Student: The target is Immunity protein 22 from Hymenobacter, or possibly one domain of it: MANYMQVNVAELSWEEVKEHIYTLDGSLPDTYVLDVNCDDWYMWVDFINTNYKVVFRYTNEQEHEKIDFAAVLECWNNVDAENWPLARIFVGDIQIRCFFLAEDIIDGDIDPREFKKPDDHLQLIHYLTSISKLLGKQVVVLSEGTRIEDNNRFNPEPLLTIQQGGIWTSEYWL

The starting binder is a nanobody, numbered sequentially along its chain: EVQLVESGGGLVQAGGSLRLSCVASGIDYSVDSMAWYRQPPGNERDWVATILDQLIMYADSVKGRFTVSRDNAKNTLYLQMNSLEPEDTATYYCWDYDNKIWGQGTLVTVSS

The predicted pose of the binder on its target:
């Protein structure tokens, strides 16, 4: 297995970021915070509801302006696949969609087609950095279909890694 | 209450320089995640430069000519604008990513 060096995202031009991180190949990368607990979820939900426009739905009947975490907990505890929560979080001109896929992972997908100008990238970076600081945890952006291996190793390498001390990509993608 | 106040705009000839300031007010305020935008007359607001903690990025049109910086002790964001061109004529706004607020703007006019 090849070892790849991490590259500070601040060293990339917008053209490099658009070409190599927000590649238009039909796939939707995923943002993840791994190994989260219930307190992390409460903190994240409160932060999202306070700071961003949200469209939340779990019954197919009505959209709500806030994530209703009690409804999410009910869905996790009662395992009813007919009604499942979805939050669309508006971050500047882009969306992050959270499907609440697992109790120990805060998920979110992004659509490379929405990243049309440098500010779209910077809005995502600010969002991810805010989440990392809020929870004291690493945030990653993974290409679609990335395997998460033991000890939270990723195959392939993350498109973005956000943690205290920096924002990184891998030379694998460049 | 958090407020952003820009200053330092004015009339300058092409090739000249200006330094803009954006002062943030509020108890325990931080200028860690800030940006400069500009709105040319009759046009939409365009991104100019951002500072997010240690990440600094510039629009291609200003890279090499403009420098963003901050002074956390004074809660002030700066934009040093050198080698100004008539196309830089705009109202310049600062933006606070954390509080989601804009300043009222400062007008920069670059004459040929």
């Amino acid at each position: 297995m090849a070892n790849y060096m991490q590259v500070n995202v601040a060293e990339l031009s917008w053209e490099e970021v658009k070409e190599h991180i927000y590649t238009l190949d039909g796939s939707l990368p995923d943002t993840y915070v791994l190994d989260v607990n219930c307190d992390d979820w409460y903190m994240w939900v409160d932060f999202i509801n306070t700071n961003y426009k949200v469209v939340f739905r779990y019954t197919n009947e009505q959209e709500h302006e806030k994530i209703d975490f009690a409804a999410v907990l009910e869905c996790w505890n009662n395992v009813d696949a007919e009604n499942w929560p979805l939050a669309r979080i508006f971050v500047g001109d882009i969306q992050i969609r959270c499907f609440f896929l697992a109790e120990d992972i805060i998920d979110g997908d992004i659509d490379p087609r929405e990243f049309k100008k440098p500010d779209d990238h910077l809005q995502l970076i600010h969002y991810l950095t805010s989440i990392s600081k809020l929870l004291g945890k690493q945030v990653v952006v993974l290409s679609e279909g990335t395997r998460i291996e033991d000890n939270n190793r990723f195959n392939p390498e993350p498109l973005l890694t956000i943690q205290q001390g920096g924002i990184w990509t891998s030379e694998y993608w460049l | 209450e958090v407020q952003l106040v820009e200053s330092g705009g004015g009339l300058v000839q092409a090739g000249g320089s200006l330094r803009l300031s954006c002062v943030a007010s509020g108890i325990d305020y931080s200028v860690d995640s800030m940006a400069w935008y500009r709105q040319p007359p009759g046009n939409e607001r365009d991104w100019v430069a951002t500072i997010l903690d240690q990440l600094i990025m510039y629009a291609d049109s200003v890279k090499g000519r403009f420098t963003v910086s901050r002074d956390n002790a004074k809660n002030t964001l700066y934009l040093q604008m050198n080698s100004l061109e008539p196309e830089d004529t705009a109202t310049y706004y600062c933006w606070d990513y954390d509080n989601k607020i804009w300043g009222q703007g400062t007008l920069v006019t670059v004459s040929s």

How does it sit?

Tutor: Mainly against the target helix running from Pro118 to Lys133. In the binder's CDR2, Thr50, Leu52, Leu55 and Met57 cover target residues including Leu122 and Ile125, while Asp53 forms a salt bridge with Lys133. CDR3 meets His126 and Asn51, and framework residues Tyr37 and Trp47 reach Asp119. All structures and binding changes here come from computation, not experiment.

Student: The binder's Asp98, in CDR3, hydrogen-bonds to the target's His126. What does Asp98Tyr do?

Tutor: It is predicted to be very harmful. No reliable placement emerges; perhaps the ring is too bulky to replace that short polar contact.

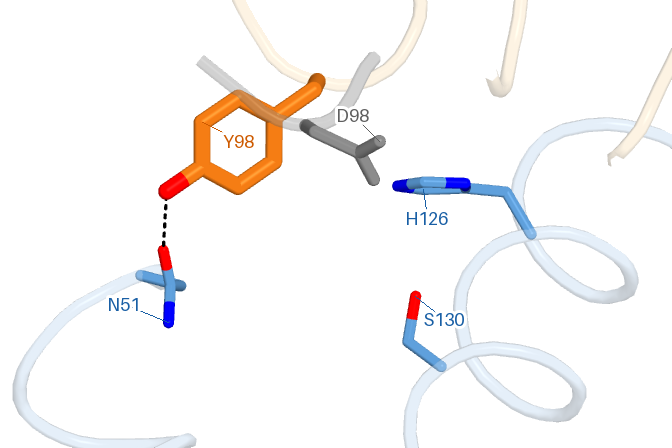
Asp98Tyr near target Asn51, His126 and Ser130, with the old side chain gray, the new one orange and target residues blue. The close-ups each come from a single predicted structure, whose polar contacts are dashed; the description keeps to bonds found in a majority of the models.

Student: Ser33 in CDR1 only grazes the target's His126. What about Ser33Glu?

Tutor: That swap is also predicted to be very harmful. Glutamate hydrogen-bonds to His126, but binder Asp53 loses its salt bridge to Lys133, possibly costing more than the new bond supplies.

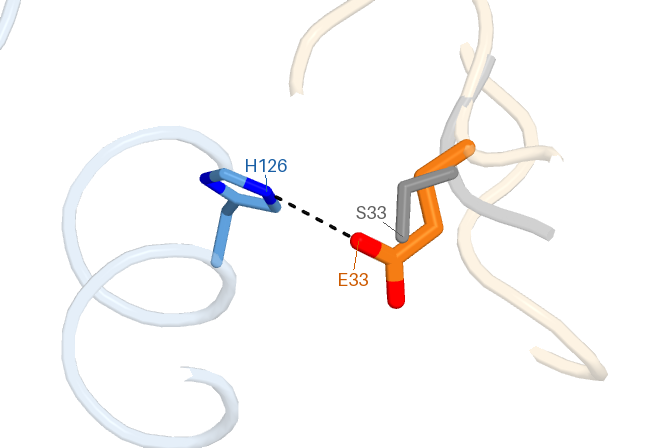
Ser33Glu beside target His126.

Student: Leu52 rests against the target's Ile125 and His126. And Leu52Thr?

Tutor: The prediction is very harmful, and the binding geometry becomes uncertain. Smaller, more polar threonine probably covers this helix surface poorly.

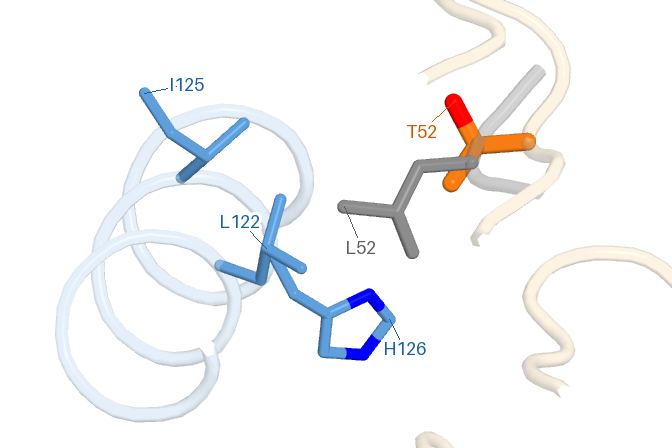
Leu52Thr near target Leu122, Ile125 and His126.

Student: Lys100 in CDR3 lies against the target's Asn51. How does Lys100Val fare?

Tutor: It is predicted to be harmful. Valine scarcely reaches Asn51, suggesting that length matters here.

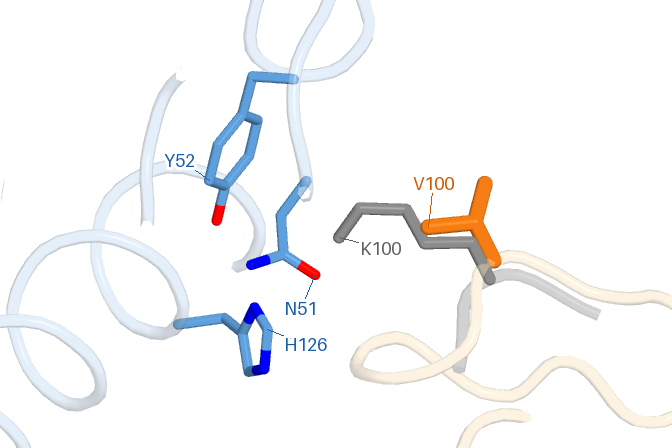
Lys100Val near target Asn51, Tyr52 and His126.

Student: Suppose a candidate changes both those contacts, with Leu52Ile and Lys100Arg.

Tutor: The pair is predicted to be harmless, with no clear gain. Isoleucine keeps leucine's partners and arginine hydrogen-bonds to Asn51's backbone, while binder Trp47 leaves Asp119. Both swaps largely preserve side-chain character. The starting design remains the current lead.

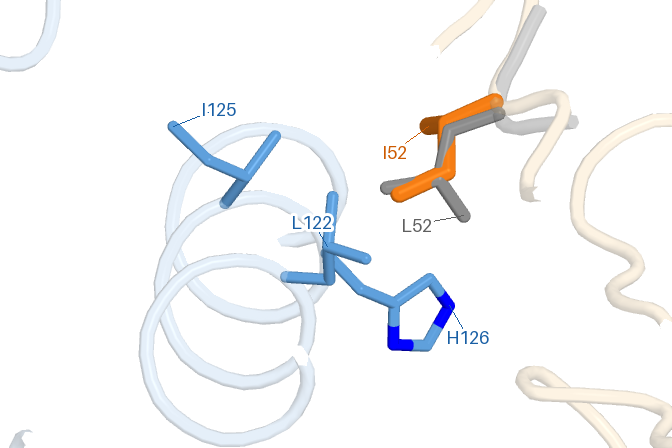
Leu52Ile near target Leu122, Ile125 and His126.

Student: What if Asp98, the partner of target His126, changes through Asp98Ser?

Tutor: That is predicted to be harmful. Serine only brushes Asn51 and His126, apparently too short to keep the hydrogen bond.

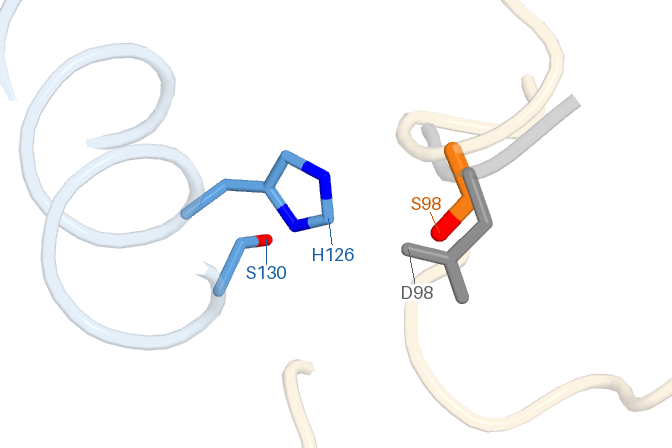
Asp98Ser near target His126 and Ser130.

Student: Leu55 touches the target's Ala10, Leu122 and Ile125. What happens with Leu55Tyr?

Tutor: This one is predicted to be helpful and becomes the current lead. Tyrosine keeps those partners, adds Val9 and Ile167, and hydrogen-bonds to His121, although binder Trp47 loses Asp119. The ring seems to fill a hydrophobic recess between helix, loop and strand, with its hydroxyl finding a polar partner.

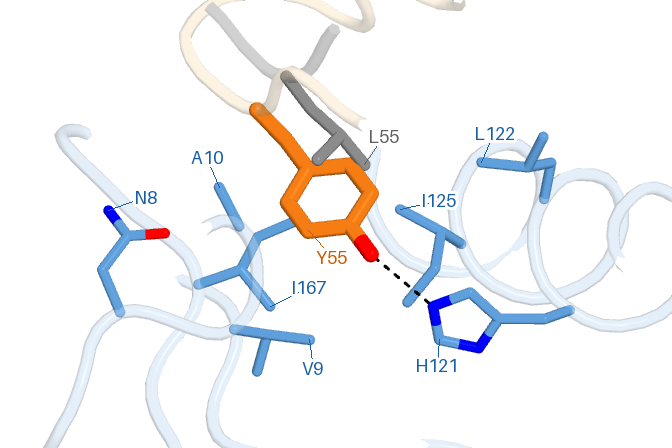
Leu55Tyr among target Val9, Ala10, His121, Leu122, Ile125 and Ile167.

Student: On that background, what does Asp98Asn do to the bond with target His126?

Tutor: The swap is predicted to be harmless, though it isn't carried forward. Asparagine keeps the hydrogen bond, which suggests the bond matters more than the charge.

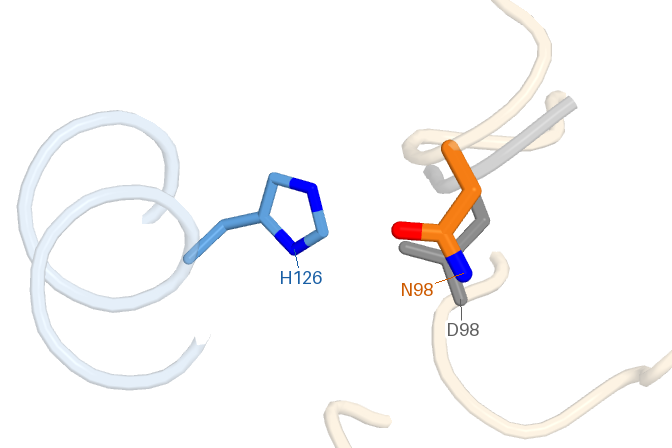
Asp98Asn beside target His126.

Student: Asp53 pairs with target Lys133, and CDR3's Tyr97 lies on Leu122 and His126. How about Asp53Gln with Tyr97Lys?

Tutor: Together they are predicted to be very harmful, leaving no trustworthy arrangement. Removing the acid or replacing the ring with a positive charge could each be responsible.

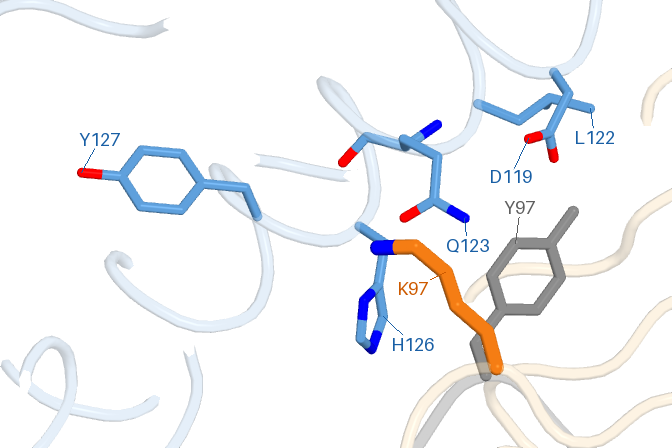
Tyr97Lys laid onto the earlier design's pose, near target Asp119, Leu122, Gln123, His126 and Tyr127.

Student: CDR1's Asp32 skims target Lys133, while Tyr55 occupies the recess and bonds to His121. What of Asp32Asn with Tyr55Ile?

Tutor: This candidate is predicted to be harmful. Asn32 still skims Lys133, but Ile55 contacts only Gly166 and Ile167, and binder Met57 loses target Trp14. Vacating the recess is a plausible cause, though the swaps' effects can't be separated.

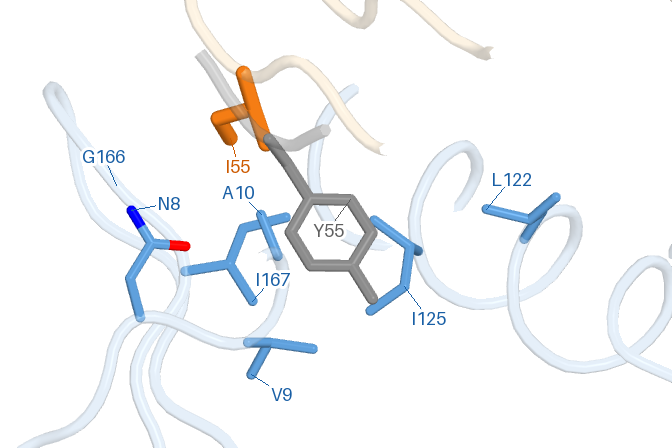
Tyr55Ile near target Val9, Ala10, Ile125, Gly166 and Ile167.

Student: And Tyr55Arg alone, in that recess by target His121?

Tutor: Very harmful is the prediction, with no dependable docking position. A charge probably suits those hydrophobic walls badly.

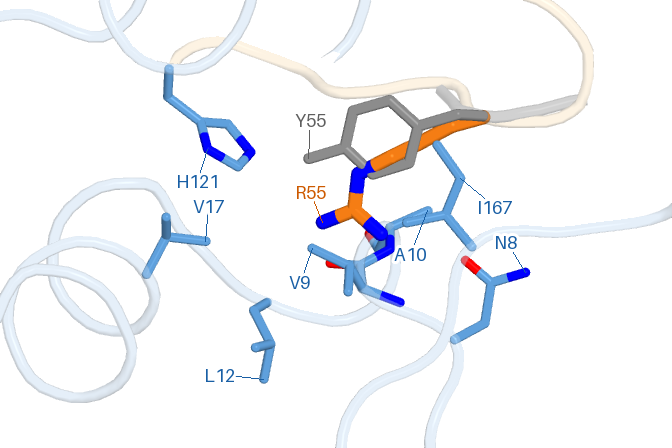
Tyr55Arg laid onto the earlier design's pose, near target Val9, Leu12, Val17, His121 and Ile167.

Student: Tyr55His puts a different ring at the same spot. How does it do?

Tutor: It too is predicted to be very harmful. Histidine bonds to the target's Gly165 backbone and touches Gly166 and Ile167, abandoning the helix, and binder Met57 loses Trp14. A smaller, more polar ring apparently cannot substitute.

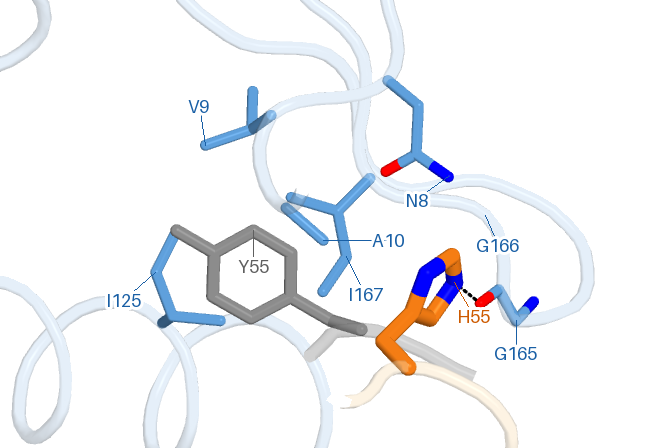
Tyr55His near target Ile125, Gly165, Gly166 and Ile167.

Student: Leu52 still contacts the target's Ile125 and His126. What about Leu52Ile by itself?

Tutor: It is predicted to be helpful, and joins Tyr55 in the current lead. Isoleucine keeps both partners and adds Thr129, so its branching may fit the helix better. The earlier candidate with this swap had Arg100 and lacked Tyr55; either difference might explain why it showed no gain.

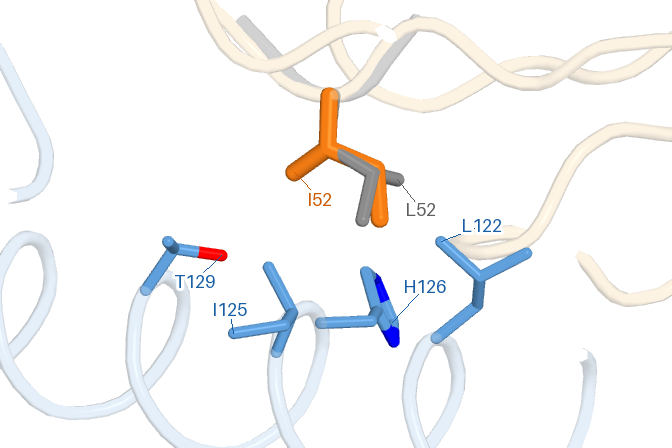
Leu52Ile against target Leu122, Ile125, His126 and Thr129.

Student: With Tyr55 bonded to target His121 and Tyr97 on Leu122 and His126, what do Tyr55Asn and Tyr97Met do together?

Tutor: They are predicted to be harmful. The binder shifts, Asn55 turns to Gly165's backbone and Ile167, and Met97 keeps only His126. Binder Met57 trades Trp14 and His121 for Ala10. Losing either ring could contribute.

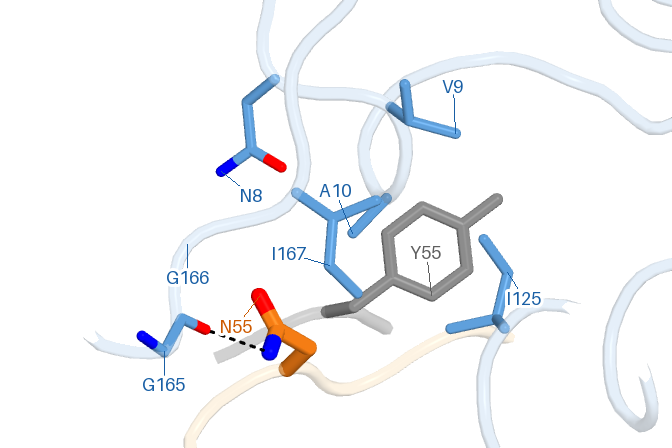
Tyr55Asn near target Ile125, Gly165, Gly166 and Ile167.

Student: Tyr55 touches target Val9, His121, Leu122, Ile125 and Ile167. What if Tyr55Leu restores the original residue?

Tutor: The reversal is predicted to be harmful. Leucine touches Ala10, Ile125 and Ile167 but cannot hydrogen-bond to His121, supporting the idea that tyrosine's reach and hydroxyl matter.

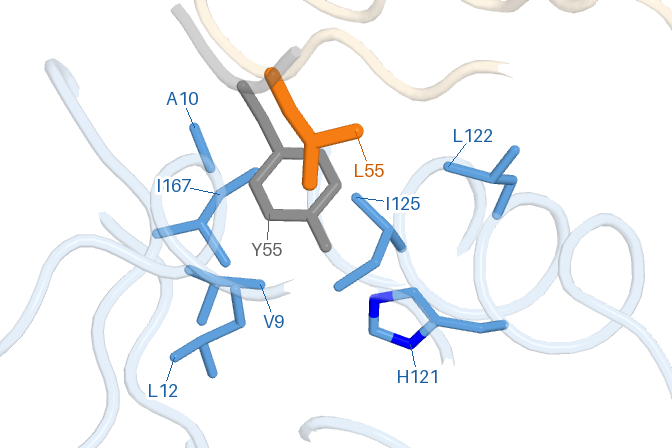
Tyr55Leu among target Val9, Ala10, His121, Ile125 and Ile167.

Student: In CDR2, Ile56 shares a backbone hydrogen bond with target Ala10, and Tyr58 leans on Glu11. How do Ile56Leu and Tyr58Arg fare?

Tutor: The pair is predicted to be helpful, and both enter the current lead. Leu56 keeps the backbone bond and touches Glu11, while Arg58 forms a salt bridge with that glutamate. Binder Tyr55 also gains Leu12, Met57 gains Val17, and Asp53 gains Gly165. Charge pairing is a plausible reason, but neither swap appears alone.

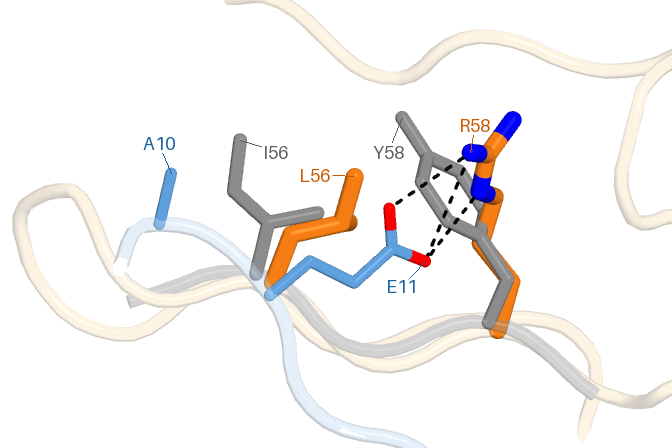
Ile56Leu and Tyr58Arg beside target Ala10 and Glu11.

Student: Tyr55 now sits among target Val9, Leu12, His121, Ile125 and Ile167. What does Tyr55Glu do?

Tutor: It is predicted to be very harmful. Glutamate bonds to Asn8 and touches Gly166 and Ile167, and the binder moves, breaking Leu56's backbone bond to Ala10 and a salt bridge from Asp32 to Lys133. The recess seems to disfavor either charge.

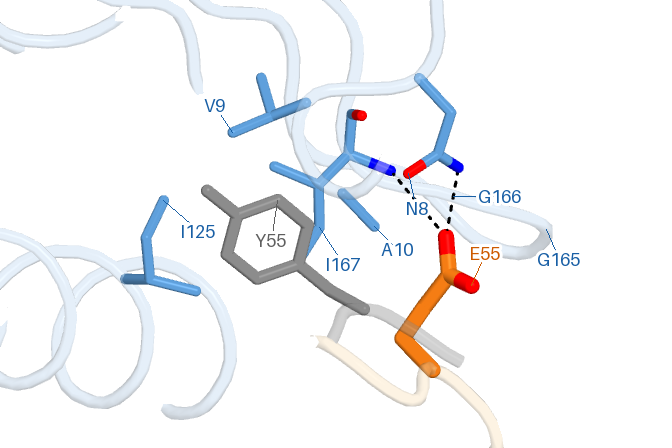
Tyr55Glu near target Asn8, Ala10, Gly166 and Ile167.

Student: Which design comes out best overall?

Tutor: The one carrying Leu52Ile, Leu55Tyr, Ile56Leu and Tyr58Arg. It is predicted to bind far better than the start, with a confidently modelled interface: EVQLVESGGGLVQAGGSLRLSCVASGIDYSVDSMAWYRQPPGNERDWVATIIDQYLMRADSVKGRFTVSRDNAKNTLYLQMNSLEPEDTATYYCWDYDNKIWGQGTLVTVSS

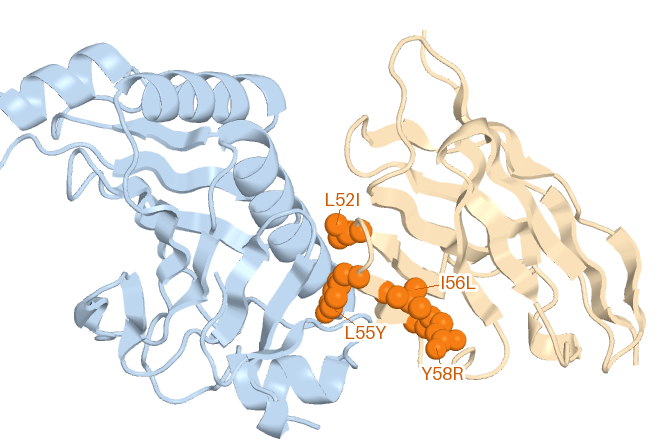
The final complex, with the target pale blue, the binder pale orange and side chains that differ from the start as orange spheres.

Student: So what does this target want from a binder?

Tutor: The predictions favor hydrophobic cover for its helix around Leu122 and Ile125, supplied by binder Trp47, Thr50, Ile52, Met57 and Tyr97. They favor tyrosine at binder position 55, filling the recess and bonding to target His121. Along the target loop, the best design has Leu56's backbone bonded to Ala10 and Arg58 paired with Glu11, swaps supported only as a pair.

At the polar edges, they favor aspartate or asparagine at 98 for target His126 and a long side chain such as lysine at 100 for Asn51. Binder Asp32 and Asp53 pair with Lys133, though neither is changed alone. The predictions argue against charged or smaller residues at 55, threonine at 52, glutamate at 33, valine at 100, and tyrosine or serine at 98.